Our target was a Nif11 domain-containing protein from Cyanophyceae, or possibly one domain of it. The site was a mostly helical surface, rich in acidic residues, with a short loop carrying a tyrosine.

Here is the target: MNKQKLLDRAREFGGEARANYRADVITKADRDDLVSAAGLSDWGDFPEDLRRELIAAFAEGYRSESKHYI

And the starting antibody Fv, numbered sequentially along each chain: VH: QVQLVQSGGGLVKPGGSLRLSCAASGFTFDIYLDSWIRQAPGKGLEWVSDINSESGKTEYADFVKGRLTISRDNVKNSMYLHMNSLRVEDTAVYYCARFYDGSTVWGQGTLVTVSA VL: EIVMTQSPGTLSLSPGETATLSCRASQMIYSFYLAWYQQRRGQAPRLLIYGASRRATDTPDRFRGSGSGTDFILTISRLEPEDFAVYYCQYGYGGSKTFGQGTKLEIK

Predicted structure:
Amino acid sequence: MNKQKLLDRAREFGGEARANYRADVITKADRDDLVSAAGLSDWGDFPEDLRRELIAAFAEGYRSESKHYI
Amino acid sequence: QVQLVQSGGGLVKPGGSLRLSCAASGFTFDIYLDSWIRQAPGKGLEWVSDINSESGKTEYADFVKGRLTISRDNVKNSMYLHMNSLRVEDTAVYYCARFYDGSTVWGQGTLVTVSA
Amino acid sequence: EIVMTQSPGTLSLSPGETATLSCRASQMIYSFYLAWYQQRRGQAPRLLIYGASRRATDTPDRFRGSGSGTDFILTISRLEPEDFAVYYCQYGYGGSKTFGQGTKLEIK
């Protein structure tokens, strides 16, 4: 899975978290999905810069969904 | 450890009033939604009302028409359903539920019977 | 107003089999807000799946949710005796919440 698809998936997870009364925190379940989608074995296998971008994309998705939050 | 305990149901005549109570314990979360959901005997689940922990915003099903009001008391960590102008079709088990962190906890259910 | 329609109304199976339960929305909906609940006889409901496919806390991995748009599926593999219950899908967006009418999963 390419970088942009991983970022889009992380953003989706952020929106899902907001919609379901979770905190703005990427969880082990979210990270495991992204690791699997990338064909890696562990979260630490991502380049450090990419990990930061994935967390930022999650936060962006979370904030974007706040417009629909009740 | 996390619990919702309900009280306040019973038998009432049409046009009558009741207040249902739901006390929460063992909670430390700041982000959650409190809900009332009802189930008529032998029927499916029906959403009644919500109150959001963060905004305090309330929402109601269309059939409520101002007859039922949700509220919270943060000091007592409790939610309420104030029921007025009750009709026979309001007869149901009423559940309180709290949605938090990808989970729910439900009260045990309280029967409200509206009968002449 | 969005209507959630479940099928079949009743599904009769034996332990060890796989159940497939359908939930259809009357229009396109956001998967983020789609949930599945289990209700055993005489008990309060419990959340199984949220976000159409995300297992809630303590949901066994034999429960899998899938689908998007208007068509959603709950699959229960390797049925256990305690899985014979009523299942509801639920959609909740924009201050309105709707349950499907339920599917009863009963032992054959």

However plausible they look, all the structures and binding effects here were predicted, never measured.

At the start, VH Ile31, Leu33 and Phe99 surrounded target Tyr21, while VH Asp101 and Gly102 made backbone hydrogen bonds to target Tyr21 and Asn20. VL Phe32 lay against the helices, with salt bridges from both chains nearby.

## VH N52I and E54N, VL R54D

The first candidate combined VH N52I and E54N with VL R54D. The predicted consequence for complex formation was a large loss, with no reliable pose. VH Glu54 in CDR-H2 had paired with target Arg18, and VL Arg54 in CDR-L2 with target Glu16 and Asp30. Giving up both charge matches probably hurt, and the start remained the template.

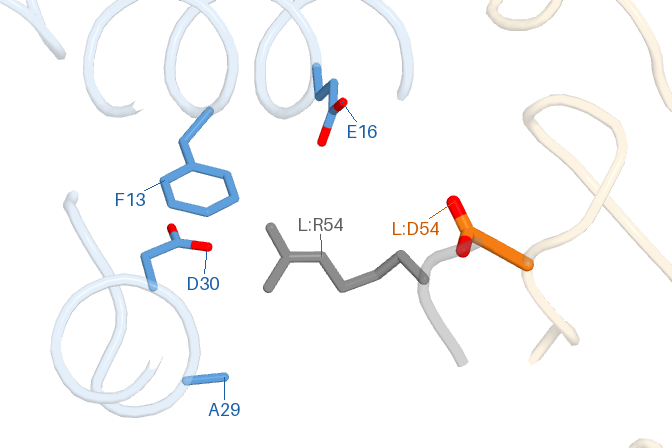
VL R54D is shown with the old side chain gray, the new one orange, and target Phe13, Glu16, Ala29 and Asp30 blue. Each close-up shows one of several predicted models, with close polar atoms joined by dashes; a bond that most other predictions lack is treated as absent in the text.

## VH F99R, VL Y30S and Y93H

With VH F99R and VL Y30S and Y93H, the binder was predicted to hold the target more firmly. In CDR-H3, Arg99 still lay against target Tyr21 and added a hydrogen bond to Asn20, as its long stem and polar tip allow. VL His93 lost the tyrosine's hydrogen bond to target His68, VL position 30 made no lasting contact either way, and VL Phe32 picked up target Ala19. Arginine seemed the likeliest contributor, and all three edits entered the template.

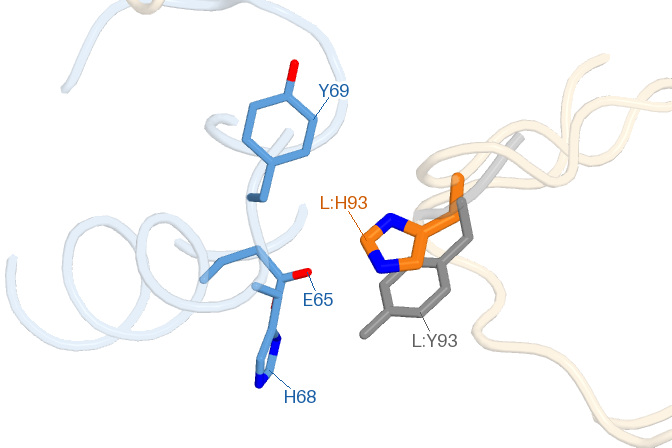
VL Y93H is shown with target Glu65, His68 and Tyr69.

## VH I31L and S103N

According to the structural model, VH I31L with S103N increased binding. In CDR-H1, Leu31 touched target Arg18 and Tyr21, where isoleucine had touched Tyr21 and Ala23, so its different branching may have fitted better. Position 103 stayed out of steady contact. VH Arg99 gained packing against target Asn20, while VL Tyr33 lost its packing against Glu65. Both edits were carried forward.

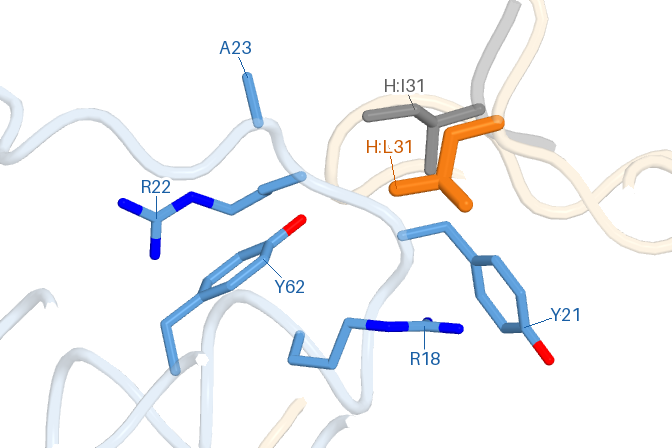
VH I31L appears among target Arg18, Tyr21 and Ala23.

## VH R99L, VL Y33T and R54I

Against the target, VH R99L with VL Y33T and R54I made for a far worse predicted binder, one that could not be placed confidently. The old side chains had supplied hydrogen bonds to target Asn20 and Glu65 and salt bridges to Glu16 and Asp30. Presumably that was too much polar contact to lose, and the template stood.

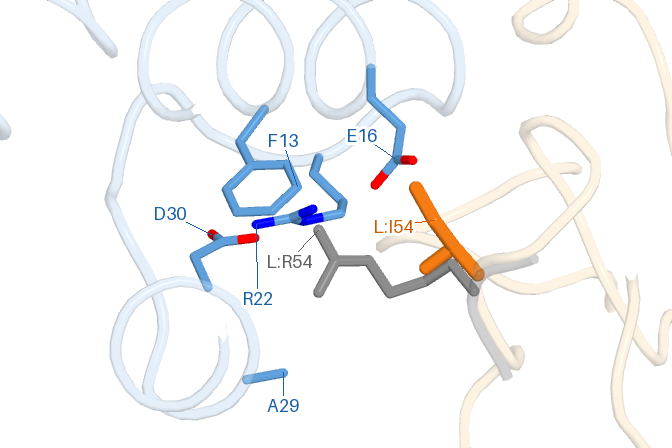
VL R54I is laid onto the earlier pose, near target Glu16, Arg22 and Asp30.

## VH L31I and R99F

Now, when it came to VH L31I and R99F, predicted binding got worse. Both restored residues still met target Tyr21, but position 31 lost Arg18 and position 99 lost Asn20. That suggested value in reaching the tyrosine's neighbors, and the template kept leucine and arginine.

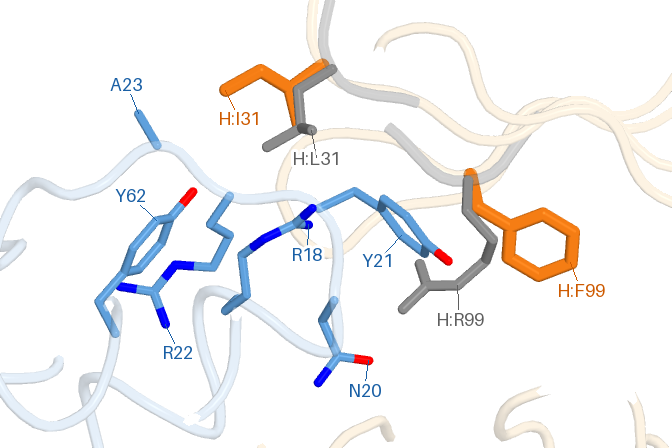
VH L31I and R99F appear with target Arg18, Asn20 and Tyr21.

## VL S31T and S96D

The binder was altered by VL S31T and S96D, and its modelled grip tightened. These positions, in CDR-L1 and CDR-L3, had no consistent target contact before or after, so the contacts did not explain the gain. This candidate became the template.

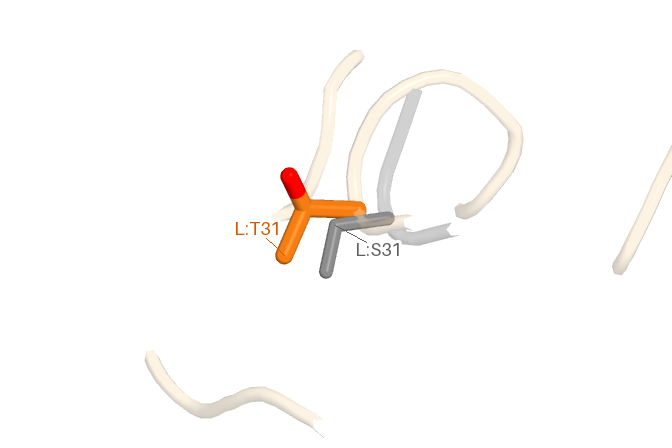
VL S31T is shown, with no target residue near enough to draw.

## VH F29N and L33G, VL Y33R

Next came VH F29N and L33G with VL Y33R, and the computed consequence was a large loss. VL Arg33 formed a salt bridge with target Glu65, replacing tyrosine's hydrogen bond and packing. Meanwhile, VH Asn29 lost phenylalanine's contacts with target Arg22 and Ala23, and VH Gly33 hardly reached Tyr21. One charge pair apparently could not repay so much lost packing, and the edits were dropped.

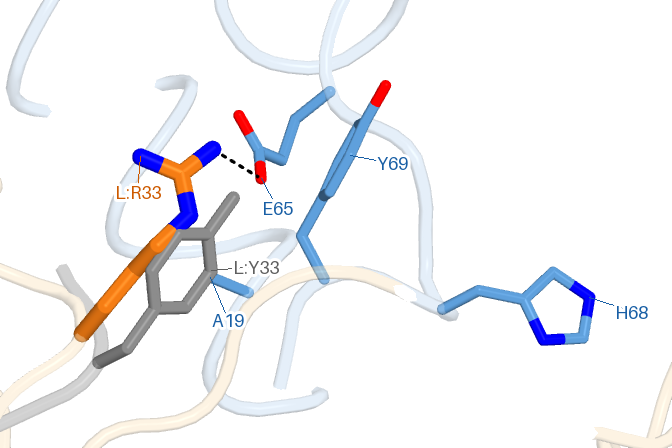
VL Y33R appears with target Ala19, Glu65, His68 and Tyr69.

## VH Y32P, VL Y50N

With VH Y32P and VL Y50N, the binder was expected to hold the target far less firmly, and no trustworthy pose emerged. VL Tyr50, a framework residue, had covered target Glu16, Asn20 and Arg22, a wide span for asparagine. VH Tyr32 had only grazed target Tyr21, but proline may have distorted CDR-H1. Neither edit was kept.

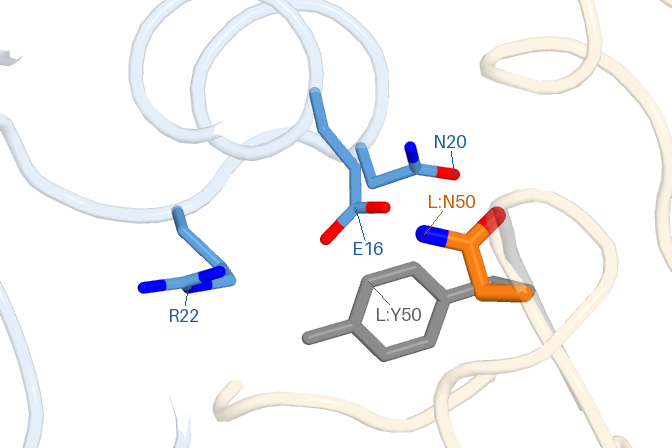
VL Y50N is overlaid on the earlier pose, beside target Glu16, Asn20 and Arg22.

## VH F29L, VL R54E

According to the model, VH F29L with VL R54E decreased binding. VL Glu54 put a negative charge beside target Glu16 and Asp30, likely turning attraction into repulsion. VH Leu29 also let go of target Arg22 and Ala23, and VH Leu31 of Arg18, so charge may not have acted alone. The template stayed.

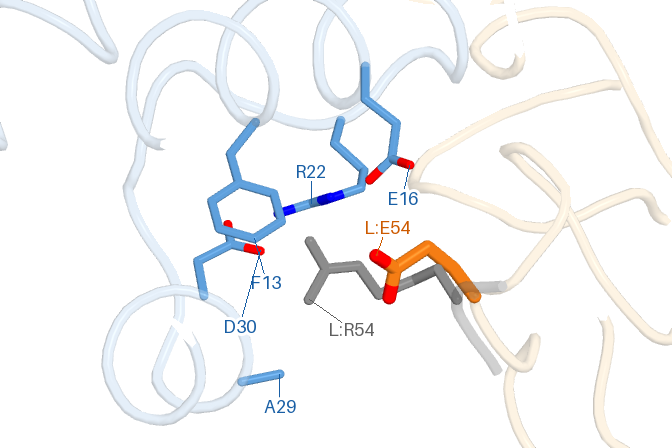
VL R54E is shown near target Glu16, Arg22 and Asp30.

## VH L33M and E54D

VH L33M and E54D made for an essentially unchanged binder in the prediction. Methionine rested on target Tyr21 as leucine had, while the shorter Asp54 lost the salt bridge to Arg18. That bridge therefore looked dispensable, unless methionine compensated. The template was retained.

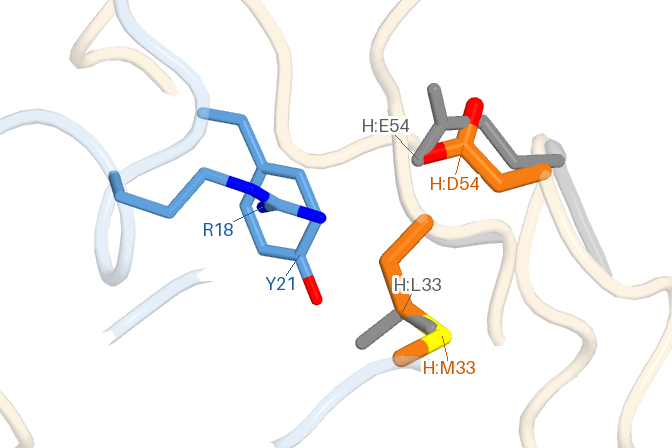
VH L33M and E54D appear with target Arg18 and Tyr21.

## VH R99N and Y100M

When it came to VH R99N and Y100M, computed binding got much worse. Asn99 kept target Tyr21 but lost Asn20, perhaps being too short to reach. Position 100 only brushed the target either way, though its tyrosine might have supported CDR-H3. Both edits were discarded.

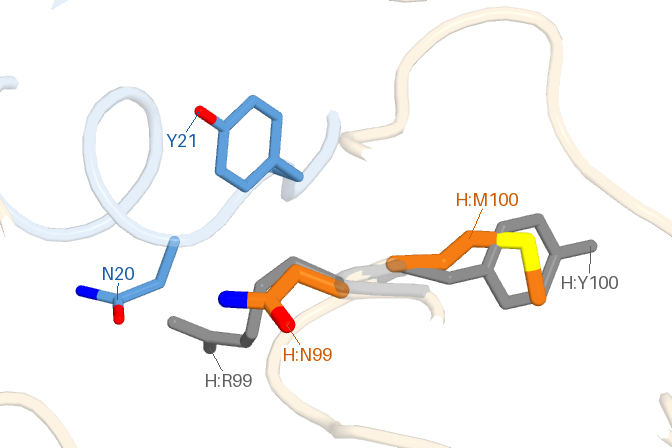
VH R99N and Y100M appear with target Asn20 and Tyr21.

## VH F29S, L31I and R99I

The binder was altered by VH F29S, L31I and R99I, and its predicted grip loosened. Both isoleucines touched target Tyr21, but the contacts with Arg18 and Asn20 went, as did position 29's hold on Arg22 and Ala23. Again the tyrosine's neighbors seemed to matter, and the template stood.

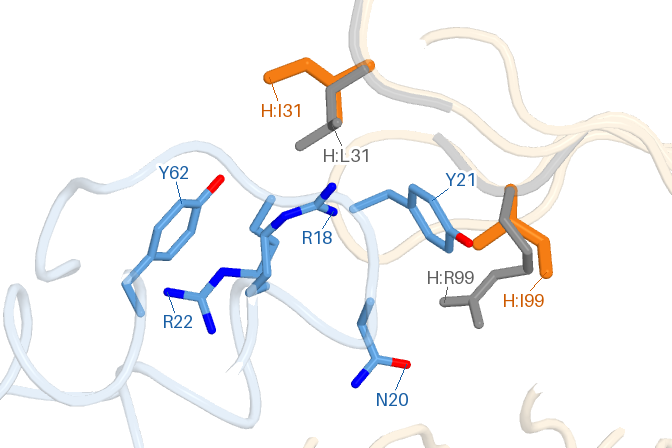
VH L31I and R99I are shown with target Arg18, Asn20 and Tyr21.

## VH Y32L and Y100T, VL R54E

For VH Y32L and Y100T with VL R54E, the predicted consequence was a large loss, without a dependable pose. The same charge reversal had left a pose intact earlier, so the two VH tyrosines, though scarcely touching target Tyr21, may have helped shape their loops. Nothing was carried forward.

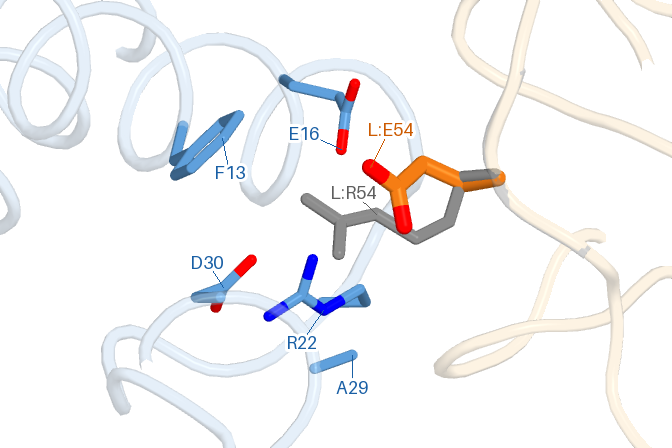
VL R54E is placed on the earlier pose, near target Glu16, Arg22 and Asp30.

## VH G102L, VL Y33F

With VH G102L and VL Y33F, the modelled binder held the target far less firmly. VL Phe33 kept target Ala19 but, lacking the hydroxyl, lost Glu65. VH Leu102 touched target Arg22 but lost the backbone hydrogen bond to Asn20, which may have needed glycine's flexibility. VH Leu31 also slipped off target Arg18. The candidate was set aside.

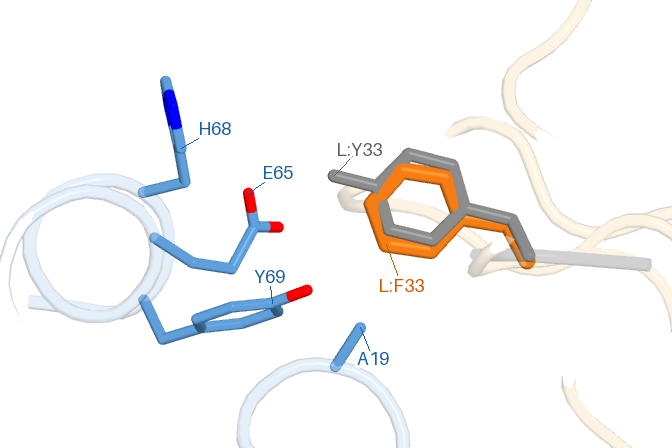
VL Y33F appears with target Ala19, Glu65, His68 and Tyr69.

## VH R99H, VL G51R

According to the model, VH R99H with VL G51R sharply decreased binding. VH His99 touched target Tyr21 and Ile70 but lost Asn20. In CDR-L2, where glycine had made little contact, Arg51 paired with target Glu16 and met Tyr69. The pose shifted, however, taking VL Phe32 from target Glu12, Gly15 and Glu16 to Lys67, His68 and Tyr69. Added bulk may have displaced the binder, and the template stayed.

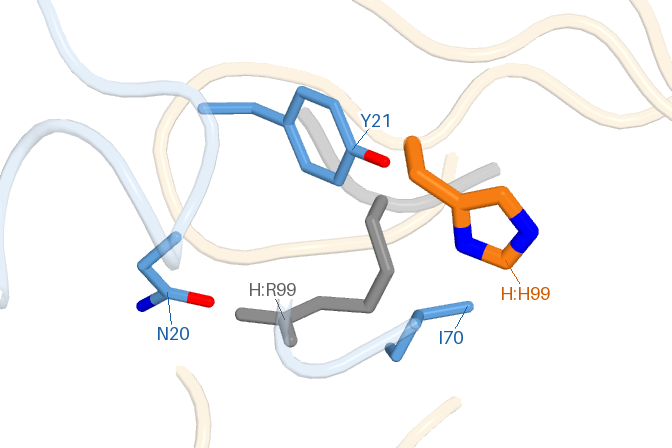
VH R99H is shown with target Asn20, Tyr21 and Ile70.

## VH L33P and D101E

VH L33P and D101E made for a far worse predicted binder, with no credible pose. Both positions had held target Tyr21, Leu33 by packing and Asp101 through its backbone. Proline may have bent CDR-H1, or the longer glutamate may have disturbed CDR-H3. Neither was adopted.

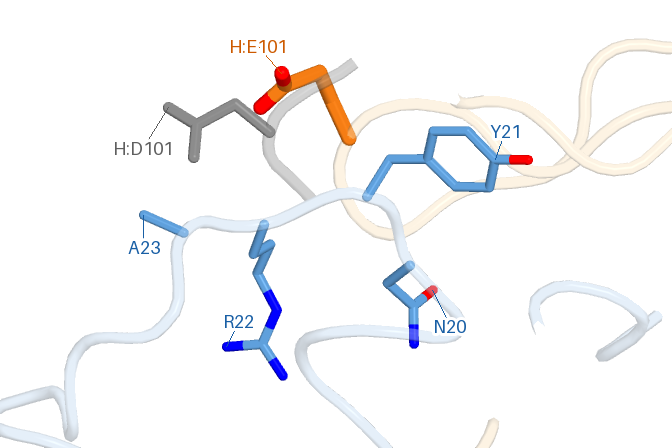
VH D101E is laid onto the earlier pose, beside target Asn20, Tyr21, Arg22 and Ala23.

## VH Y32L, VL R54H

Now, when it came to VH Y32L and VL R54H, predicted binding got much worse, and the pose became uncertain. Histidine, shorter and mostly neutral, was unlikely to sustain the salt bridges to target Glu16 and Asp30. Losing VH Tyr32 could also have contributed, despite its faint contact with target Tyr21. The template stood.

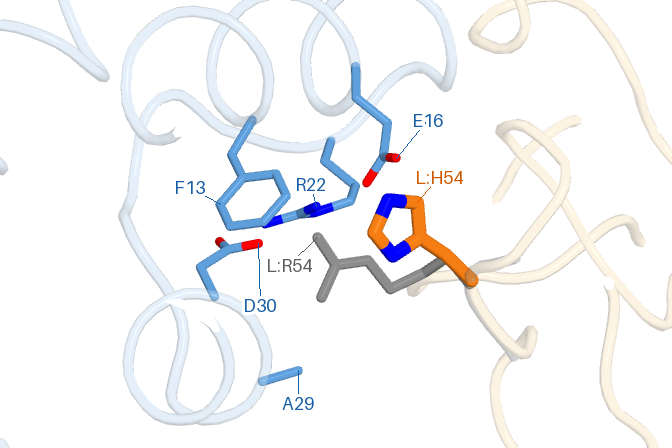
VL R54H is overlaid on the earlier pose, near target Glu16, Arg22 and Asp30.

## What this target asked of a binder

The best design carried VH I31L, F99R and S103N with VL Y30S, S31T, Y93H and S96D. It was predicted to bind far better than the start, with a confidently modelled interface.

Here is its sequence: VH: QVQLVQSGGGLVKPGGSLRLSCAASGFTFDLYLDSWIRQAPGKGLEWVSDINSESGKTEYADFVKGRLTISRDNVKNSMYLHMNSLRVEDTAVYYCARRYDGNTVWGQGTLVTVSA VL: EIVMTQSPGTLSLSPGETATLSCRASQMISTFYLAWYQQRRGQAPRLLIYGASRRATDTPDRFRGSGSGTDFILTISRLEPEDFAVYYCQYGHGGDKTFGQGTKLEIK

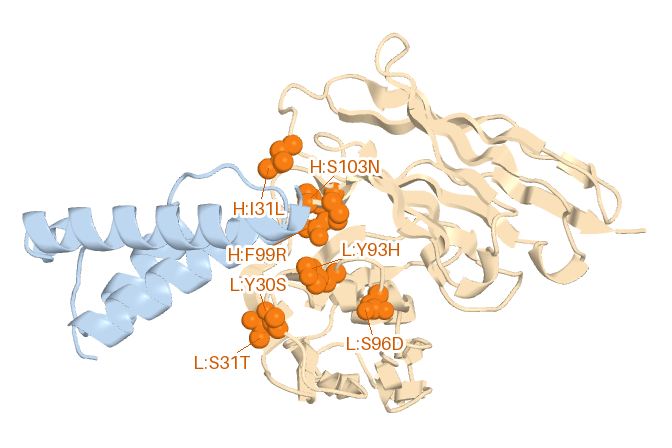
The whole final complex shows the target in pale blue, the binder in pale orange, and side chains that differ from the start as orange spheres.

So, the predictions favored enclosing target Tyr21 while engaging its neighbors. On VH, that meant an aromatic Phe29 against target Arg22 and Ala23, Leu31 reaching Arg18, leucine or perhaps methionine at 33, and a long hydrogen-bond donor, Arg99, reaching Asn20. VH Asp101 and Gly102 supplied the backbone pairing.

On VL, they favored aromatic rings at 32 and 50, Tyr33 with its hydroxyl on target Glu65, and a positive Arg54 facing Glu16 and Asp30.

They disfavored candidates that replaced VL Arg54 or VH Tyr32 or Tyr100, put proline in CDR-H1, or added bulk at VH Gly102 or VL Gly51. A new salt bridge did not rescue a candidate that lost established contacts. Because the edits always came in groups, each of these single-position preferences remained an inference.